The site on this Peptidase M15A C-terminal domain-containing protein, from a Bacteroidales bacterium, posed a mixed chemical problem. Its helices, strands and loops placed nonpolar side chains among charged and polar groups, so a partner had to cover the former without stripping water from the latter at too high a cost. The starting binder was a 64-residue minibinder. All structures and outcomes described here were computational predictions, untested by experiment.

Target sequence: MMEEYFDIKEVVCPHVYDRFGESAWRLFDPRIKEVMTWLRKKINRRIIINSSSLGLTQRGFRCNLCSLVKDKTYMGKLYVSPHMLAAGFDFDVAGMNAEEVRQWLEQNKEEIPFPIRLEQVVDWVHLDVLSGSKEKIIYFPQT

Starting binder: MEKMTKEEVLSFAAFLIYRDTAKRMGFKIEQDEKGNAIFSGFTQEEFDEAVKLAKKLLLERLKQ

Folding the sequences together gives this model.
Amino acid sequence: MMEEYFDIKEVVCPHVYDRFGESAWRLFDPRIKEVMTWLRKKINRRIIINSSSLGLTQRGFRCNLCSLVKDKTYMGKLYVSPHMLAAGFDFDVAGMNAEEVRQWLEQNKEEIPFPIRLEQVVDWVHLDVLSGSKEKIIYFPQT
Amino acid sequence: MEKMTKEEVLSFAAFLIYRDTAKRMGFKIEQDEKGNAIFSGFTQEEFDEAVKLAKKLLLERLKQ
């Protein structure tokens, strides 16, 4: 299970950790946990999500208090991203750049446990399970 | 057990507010080009009801 390969502090923002600690594992979409477990085992490389030493705190489960979110919910609007659904991660893979990881995922796509979305062109890998498509991988933006 | 503020419920239960709650309560749902959901068009009363439901569902998820 994902808990065997990742510390909860690596996968939630500090606000979620301070409030829920280890119980925050129960808030994750089970599909993203299966996908990330498969990825970690198959690629067999260190995956970097959050890291306090690198100042990375918002690559996993993110709350409304996080700086990337707090100003997007206002004036009768509520903003929700895959990270706030605990259904997506931003990460690096040791020894590979983001495009190399996306190509590796494409090459191995038939083994991916659930359909995923990947963000194109960014210098990290964004992966989530909010596809809704039969395709194993949907890239966004599509254009 | 500590009481949760409205902001805390929204922060940790946003996923439970998303599709079924917002649709049932009459919230407008839009998506940006990255597929992020933006809910709007709610009154304060409708928002408060959604928060109460989200808190209930969050607490159910956290049970042992």
């Amino acid at each position: 299970m994902m808990e065997e390969y990742f510390d909860i502090k690596e996968v939630v923002c500090p606000h979620v950790y301070d409030r829920f600690g280890e119980s925050a594992w129960r808030l994750f979409d089970p599909r993203i946990k299966e996908v990330m477990t498969w990825l970690r085992k198959k690629i067999n490389r260190r995956i970097i999500i959050n890291s306090s030493s690198l100042g990375l705190t918002q690559r996993g489960f993110r709350c409304n208090l996080c700086s990337l979110v707090k100003d997007k919910t206002y004036m009768g609007k509520l903003y929700v991203s895959p990270h706030m659904l605990a259904a997506g991660f931003d990460f690096d893979v040791a020894g590979m750049n983001a495009e190399e990881v996306r190509q590796w995922l494409e090459q191995n796509k038939e083994e991916i446990p659930f359909p995923i979305r990947l963000e194109q062109v960014v210098d990290w890998v964004h992966l989530d399970v909010l596809s809704g498509s039969k395709e194993k991988i949907i890239y966004f933006p599509q254009t | 057990m500590e009481k949760m503020t409205k902001e805390e419920v929204l922060s940790f239960a946003a996923f439970l507010i998303y599709r079924d709650t917002a649709k049932r309560m009459g919230f407008k749902i839009e998506q940006d080009e990255k597929g992020n959901a933006i809910f709007s068009g709610f009154t304060q009363e409708e928002f408060d009801e959604a928060v109460k439901l989200a808190k209930k569902l969050l607490l159910e998820r956290l049970k042992q």

Each mutant was made from, and compared with, the best binder so far, termed the reference. Mutations were carried forward only when a mutant became the reference.

## Mutant 1

With S to E at position 40 and R to D at position 61, predicted binding deteriorated. Binder R61 had rested against target L27, while binder S40 had only grazed target G76 and K77. The mutant could not be placed reliably, but a short carboxylate was plausibly a poorer neighbour for leucine than the long arginine stem.

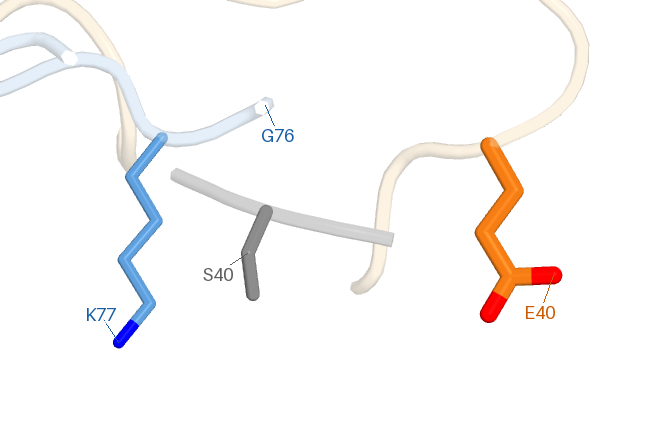
S to E at position 40, laid onto the reference pose near target G76 and K77, with the old side chain gray, the new one orange and target residues blue. Only one of the repeated predictions is pictured each time, with dashes for its possible hydrogen bonds; the discussion ignores those that don't recur across predictions.

## Mutant 2

Introducing E to D at position 2, F to M at position 12 and F to Y at position 15 was expected to make little difference to binding. Binder M12 kept target H15, F20 and C63 but lost V16 and R19. Binder Y15 left target L85 for L78, V80, M84 and a hydrogen bond to N64, perhaps compensating. Position 2 remained peripheral.

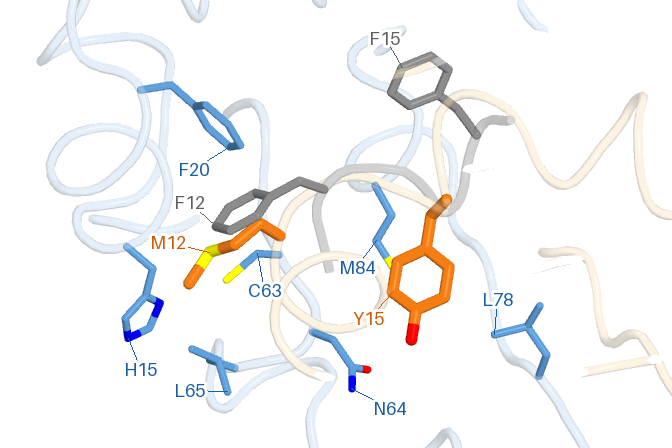
F to M at position 12 and F to Y at position 15, with target H15, F20, C63, N64 and M84.

## Mutant 3

After S to A at position 11 and A to S at position 14, modelled engagement remained steady. Binder A11 still hydrogen-bonded to target N64, backbone to backbone, suggesting that the serine hydroxyl was dispensable. Position 14 lost its contact with target V80, while binder E8 gained a salt bridge to target R19.

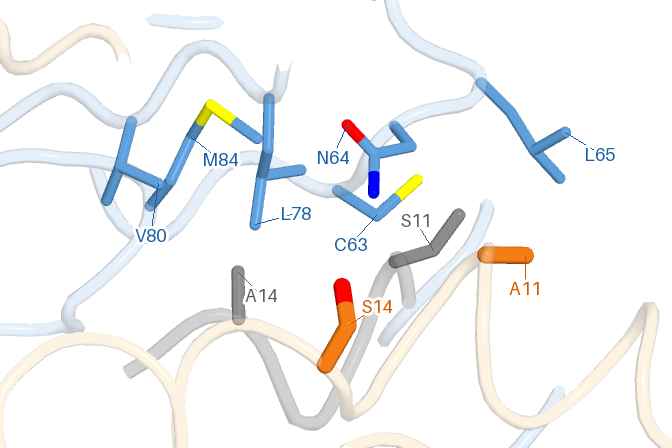
S to A at position 11 and A to S at position 14, with target N64, L65 and V80.

## Mutant 4

For F to V at position 39 with F to Y at position 42, predicted binding improved, and this mutant became the reference. Binder V39, a residue suited to strands, kept the backbone pairing with target L78 but no longer reached V80. Binder Y42 added hydrogen bonds to the backbone of target K77 and L78. Its hydroxyl offered a plausible explanation, although neither mutation was tested alone.

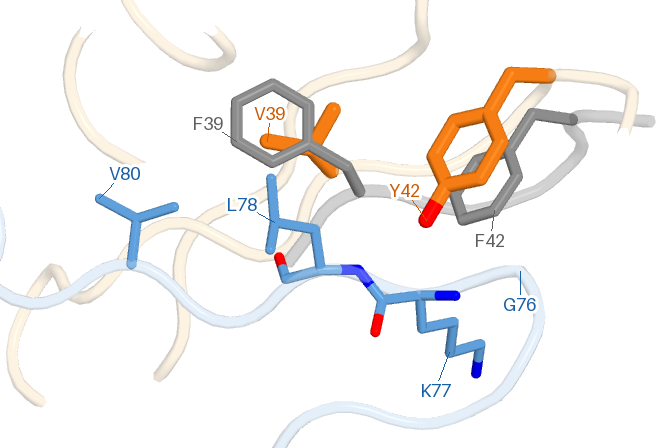
F to V at position 39 and F to Y at position 42, with target G76, K77, L78 and V80.

## Mutant 5

Adding M to Q at position 4 and K to L at position 34 was expected to weaken binding. Binder K34 had formed a salt bridge with target E119 and lain against F140, whereas binder M4 had scarcely reached target R19. Leucine could not keep that ion pair, but without a dependable pose the cause remained uncertain.

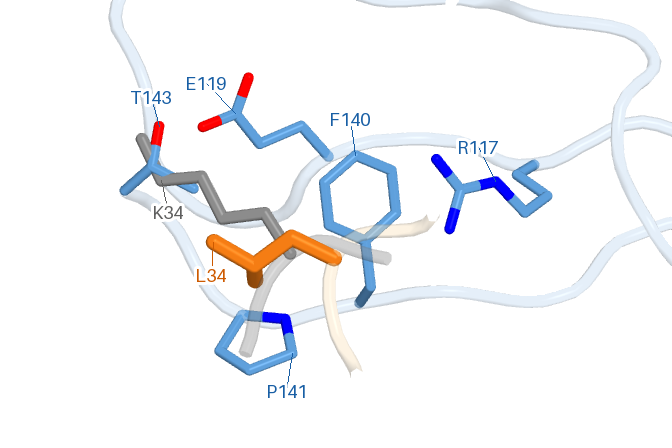
K to L at position 34, with target R117, E119 and F140.

## Mutant 6

With F to K at position 15 and V to F at position 39, computed engagement faded. Binder F15 had nestled among target F61, M84 and L85, of which lysine retained only L85. A charge probably suited this nonpolar patch poorly, although the reversion at position 39, which restored contact with target V80, may also have mattered.

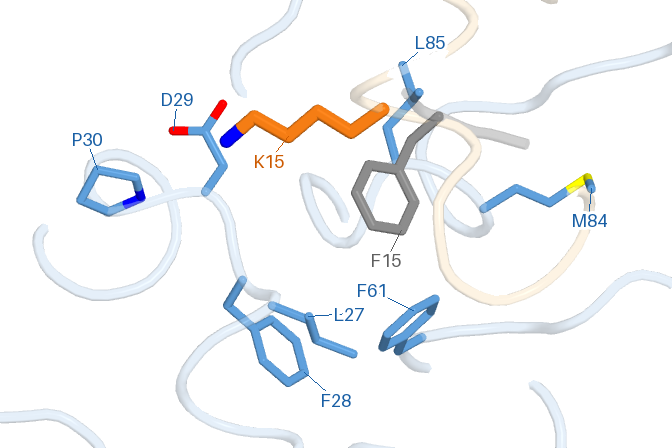
F to K at position 15, with target F61, M84 and L85.

## Mutant 7

For Y to L at position 18, R to Y at position 19 and Y to N at position 42, predicted binding declined. Binder L18 exchanged target V80 and L85 for L78. Binder Y19 covered the vacated pair but lacked the arginine's salt bridge to target D29. The shorter binder N42 lost the hydrogen bonds to target K77 and L78. Any of these losses could have contributed.

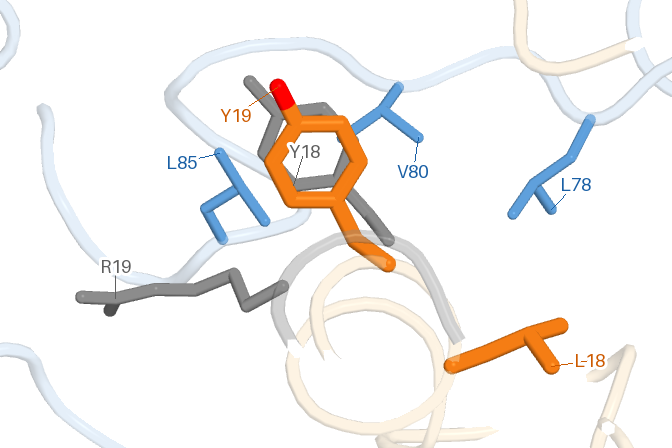
Y to L at position 18 and R to Y at position 19, with the reference laid onto the new pose beside target L78, V80 and L85.

## Mutant 8

Combining F to M at position 15, Y to L at position 18 and I to Y at position 38 was expected to loosen binding. Binder M15 held target L85 but lost F61 and M84, while positions 18 and 38 kept their partners. Thinner coverage of the nonpolar patch was one possible cause.

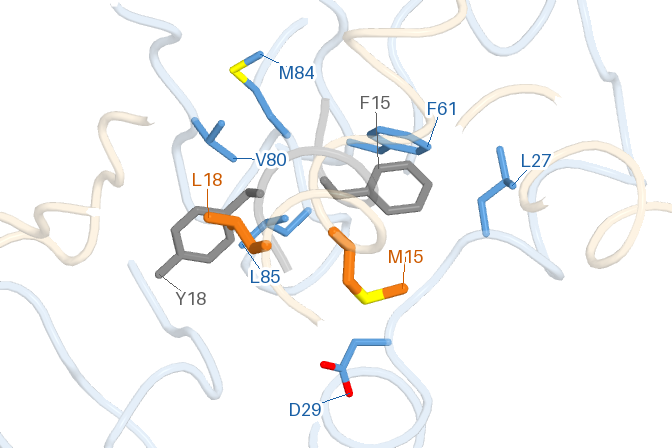
F to M at position 15 and Y to L at position 18, with target F61, V80, M84 and L85.

## Mutant 9

Following D to L at position 32 and N to L at position 36, modelled engagement weakened. Binder L36 still lay against target Y79 and S81 but could not reproduce the amide's hydrogen bond to Y79. Position 32 made no persistent contact in either form, so the lost bond seemed the likelier explanation.

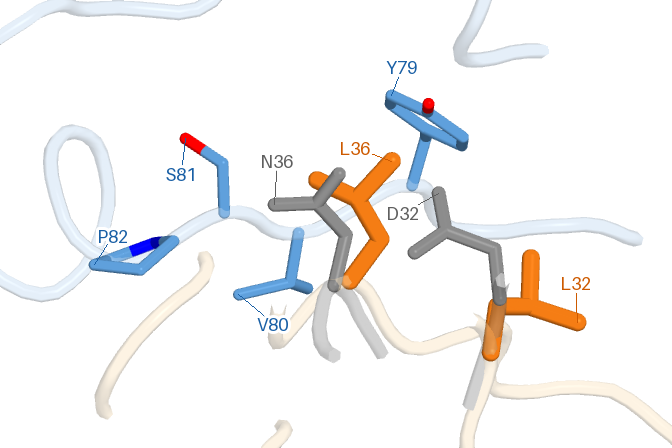
D to L at position 32 and N to L at position 36, with target Y79 and S81.

## Mutant 10

For S to H at position 11 with L to E at position 62, predicted binding persisted essentially unchanged. Binder H11 preserved the backbone bond to target N64. Binder E62 only brushed target F20, S23 and L27, which leucine had covered, suggesting that this packing near the binder's terminus was expendable.

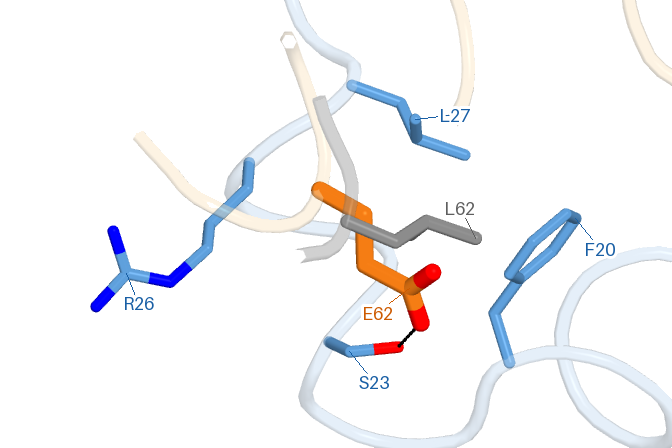
L to E at position 62, with target F20, S23, R26 and L27.

## Mutant 11

Introducing M to Q at position 4, G to Q at position 41 and K to F at position 63 was expected to make binding much weaker. The original residues had merely skimmed target R19, G76 and R26, respectively, and no reliable pose emerged, so contacts did not explain the result. The loop may have needed the backbone freedom of glycine.

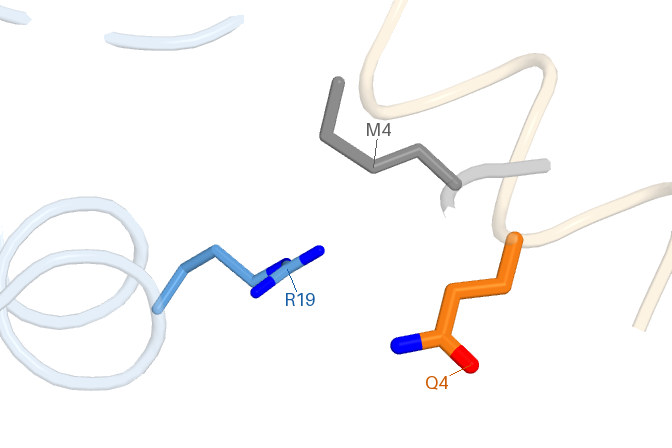
M to Q at position 4, laid onto the reference pose near target R19.

## Mutant 12

With F to E at position 15 and V to F at position 39, computed engagement diminished. The mutant's placement was uncertain. A carboxylate would presumably have been costly to bury against target F61, M84 and L85, although, as with lysine, its effect could not be separated from the reversion at position 39.

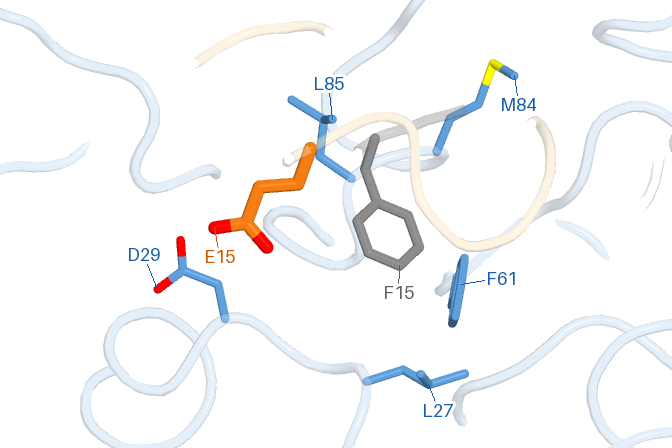
F to E at position 15, with target D29, F61, M84 and L85.

## Mutant 13

For I to Y at position 38 with R to G at position 61, predicted binding deteriorated. Binder Y38 met the same target residues as isoleucine, K77 and Y79. Glycine gave up the contact with target L27 and may also have destabilized the binder's last helix.

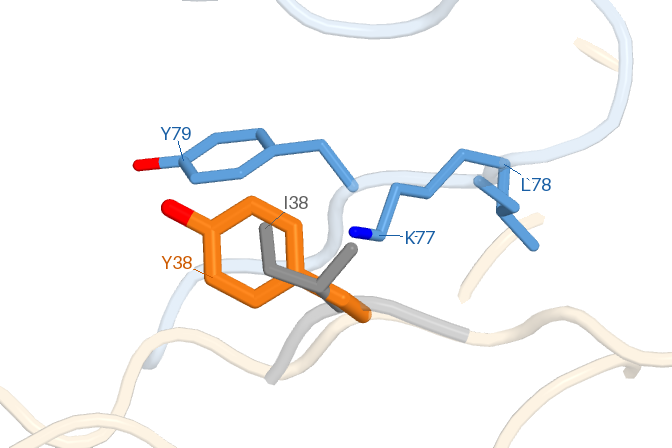
I to Y at position 38, with target K77, L78 and Y79.

## Mutant 14

Adding R to Y at position 19, I to Y at position 38 and L to F at position 62 was expected to weaken binding. Binder Y19 forfeited the salt bridge to target D29, while the other new rings kept their predecessors' neighbours. Binder N36 lost target S81 and binder L58 lost target L27, hinting that the added bulk disturbed nearby packing.

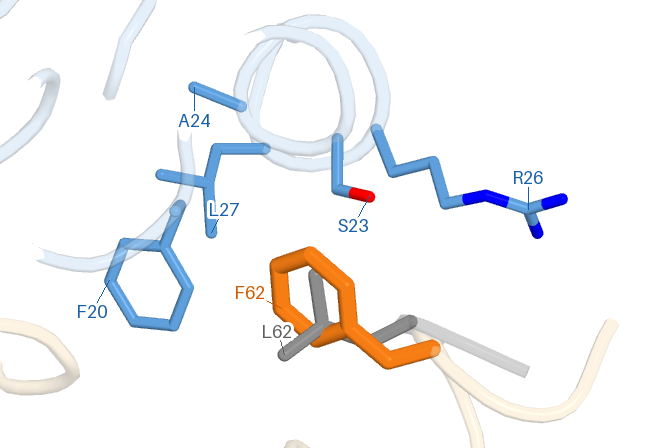
L to F at position 62, with target F20, S23, R26 and L27.

## Mutant 15

After L to W at position 10, F to L at position 15 and R to K at position 19, modelled engagement intensified greatly, and this mutant became the reference. Where binder L10 had hardly reached target N64, tryptophan spread across N64, T73, Y74, M75 and L78, and its backbone hydrogen-bonded to N64. Binder L15 fitted against target L27, F61 and L85.

Binder K19 withdrew from the interface, giving up target D29 and L85 but escaping the like charge of target R31. The broad indole contact seemed the likeliest contributor, although no mutation was isolated.

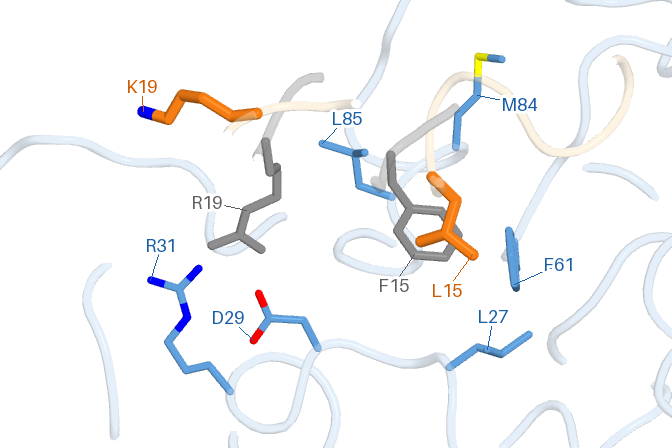
F to L at position 15 and R to K at position 19, with target L27, D29, R31, F61 and L85.

## Mutant 16

For K to Y at position 34 with Q to E at position 44, predicted binding improved, making this mutant the reference. Binder Y34 lost the salt bridge to target E119, kept its backbone bond to R117 and extended its packing from F140 to P141 and T143. Position 44 released target M75. The ring's wider coverage may have outweighed both losses.

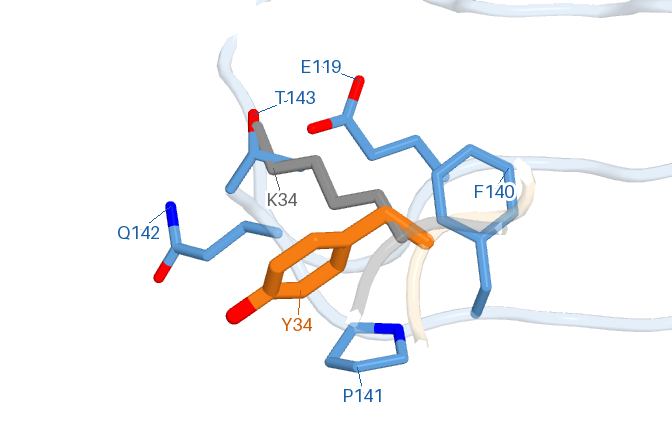
K to Y at position 34, with target E119, F140, P141 and T143.

## Mutant 17

Introducing Y to A at position 18 and V to L at position 39 was expected to make binding far weaker. Binder A18 still touched target V80 but fell short of L85, while binder L39 kept the backbone pairing with target L78 and packed against it. Uncovering target L85 probably contributed, perhaps alongside leucine's lower preference for strands.

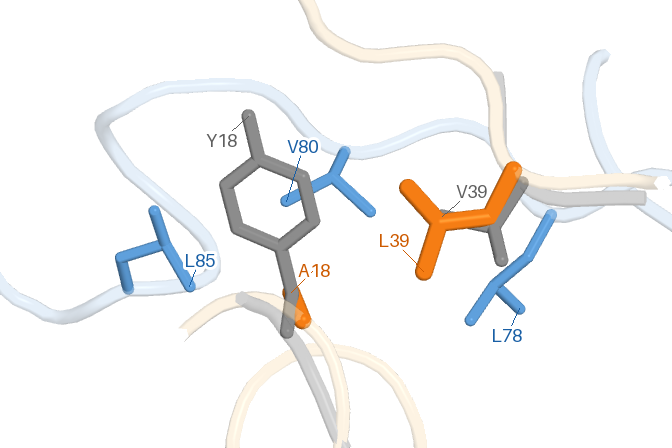
Y to A at position 18 and V to L at position 39, with target L78, V80 and L85.

## The resulting interface

Mutant 16 was the best design overall, with far better predicted binding than the starting binder. It carried W10, L15, K19, Y34, V39, Y42 and E44.

Final binder: MEKMTKEEVWSFAALLIYKDTAKRMGFKIEQDEYGNAIVSGYTEEEFDEAVKLAKKLLLERLKQ

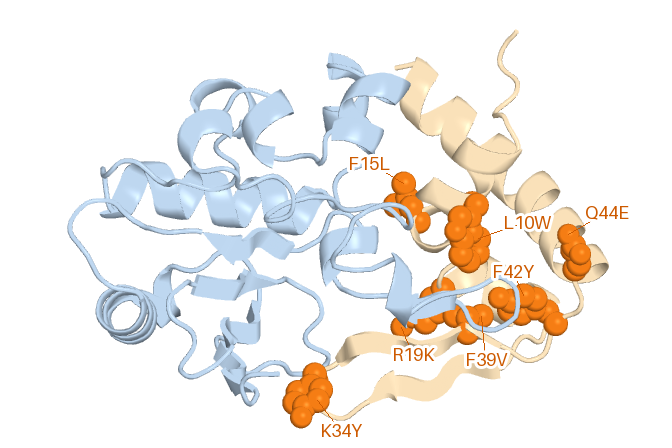
The whole final complex, with the target pale blue, the binder pale orange and side chains that differ from the start as orange spheres.

Because mutations came in groups, preferences at single positions remained inferences. Along the binder's first helix and just beyond it, the predictions favored a broad aromatic at position 10 against target T73 to M75, an uncharged hydrophobe such as leucine at position 15 against target F61 and L85, and tyrosine at position 18 over target V80 and L85.

They also favored a binder strand paired through positions 37 and 39 with the backbone of target V80 and L78, carrying a hydrogen-bonding asparagine at position 36 and β-branched residues at positions 38 and 39. Tyrosines suited the flanking loops, with position 34 against target F140 and position 42 bonded, in the final model, to the backbone of target M75. Arginine at position 61 covered target L27, while positions 11 and 62 tolerated some change.

The predictions argued against mutants with a charge at position 15, a smaller residue at position 18 or 61, tyrosine at position 19 or 38, leucine at position 34 or 36, or glutamine at position 4 or 41.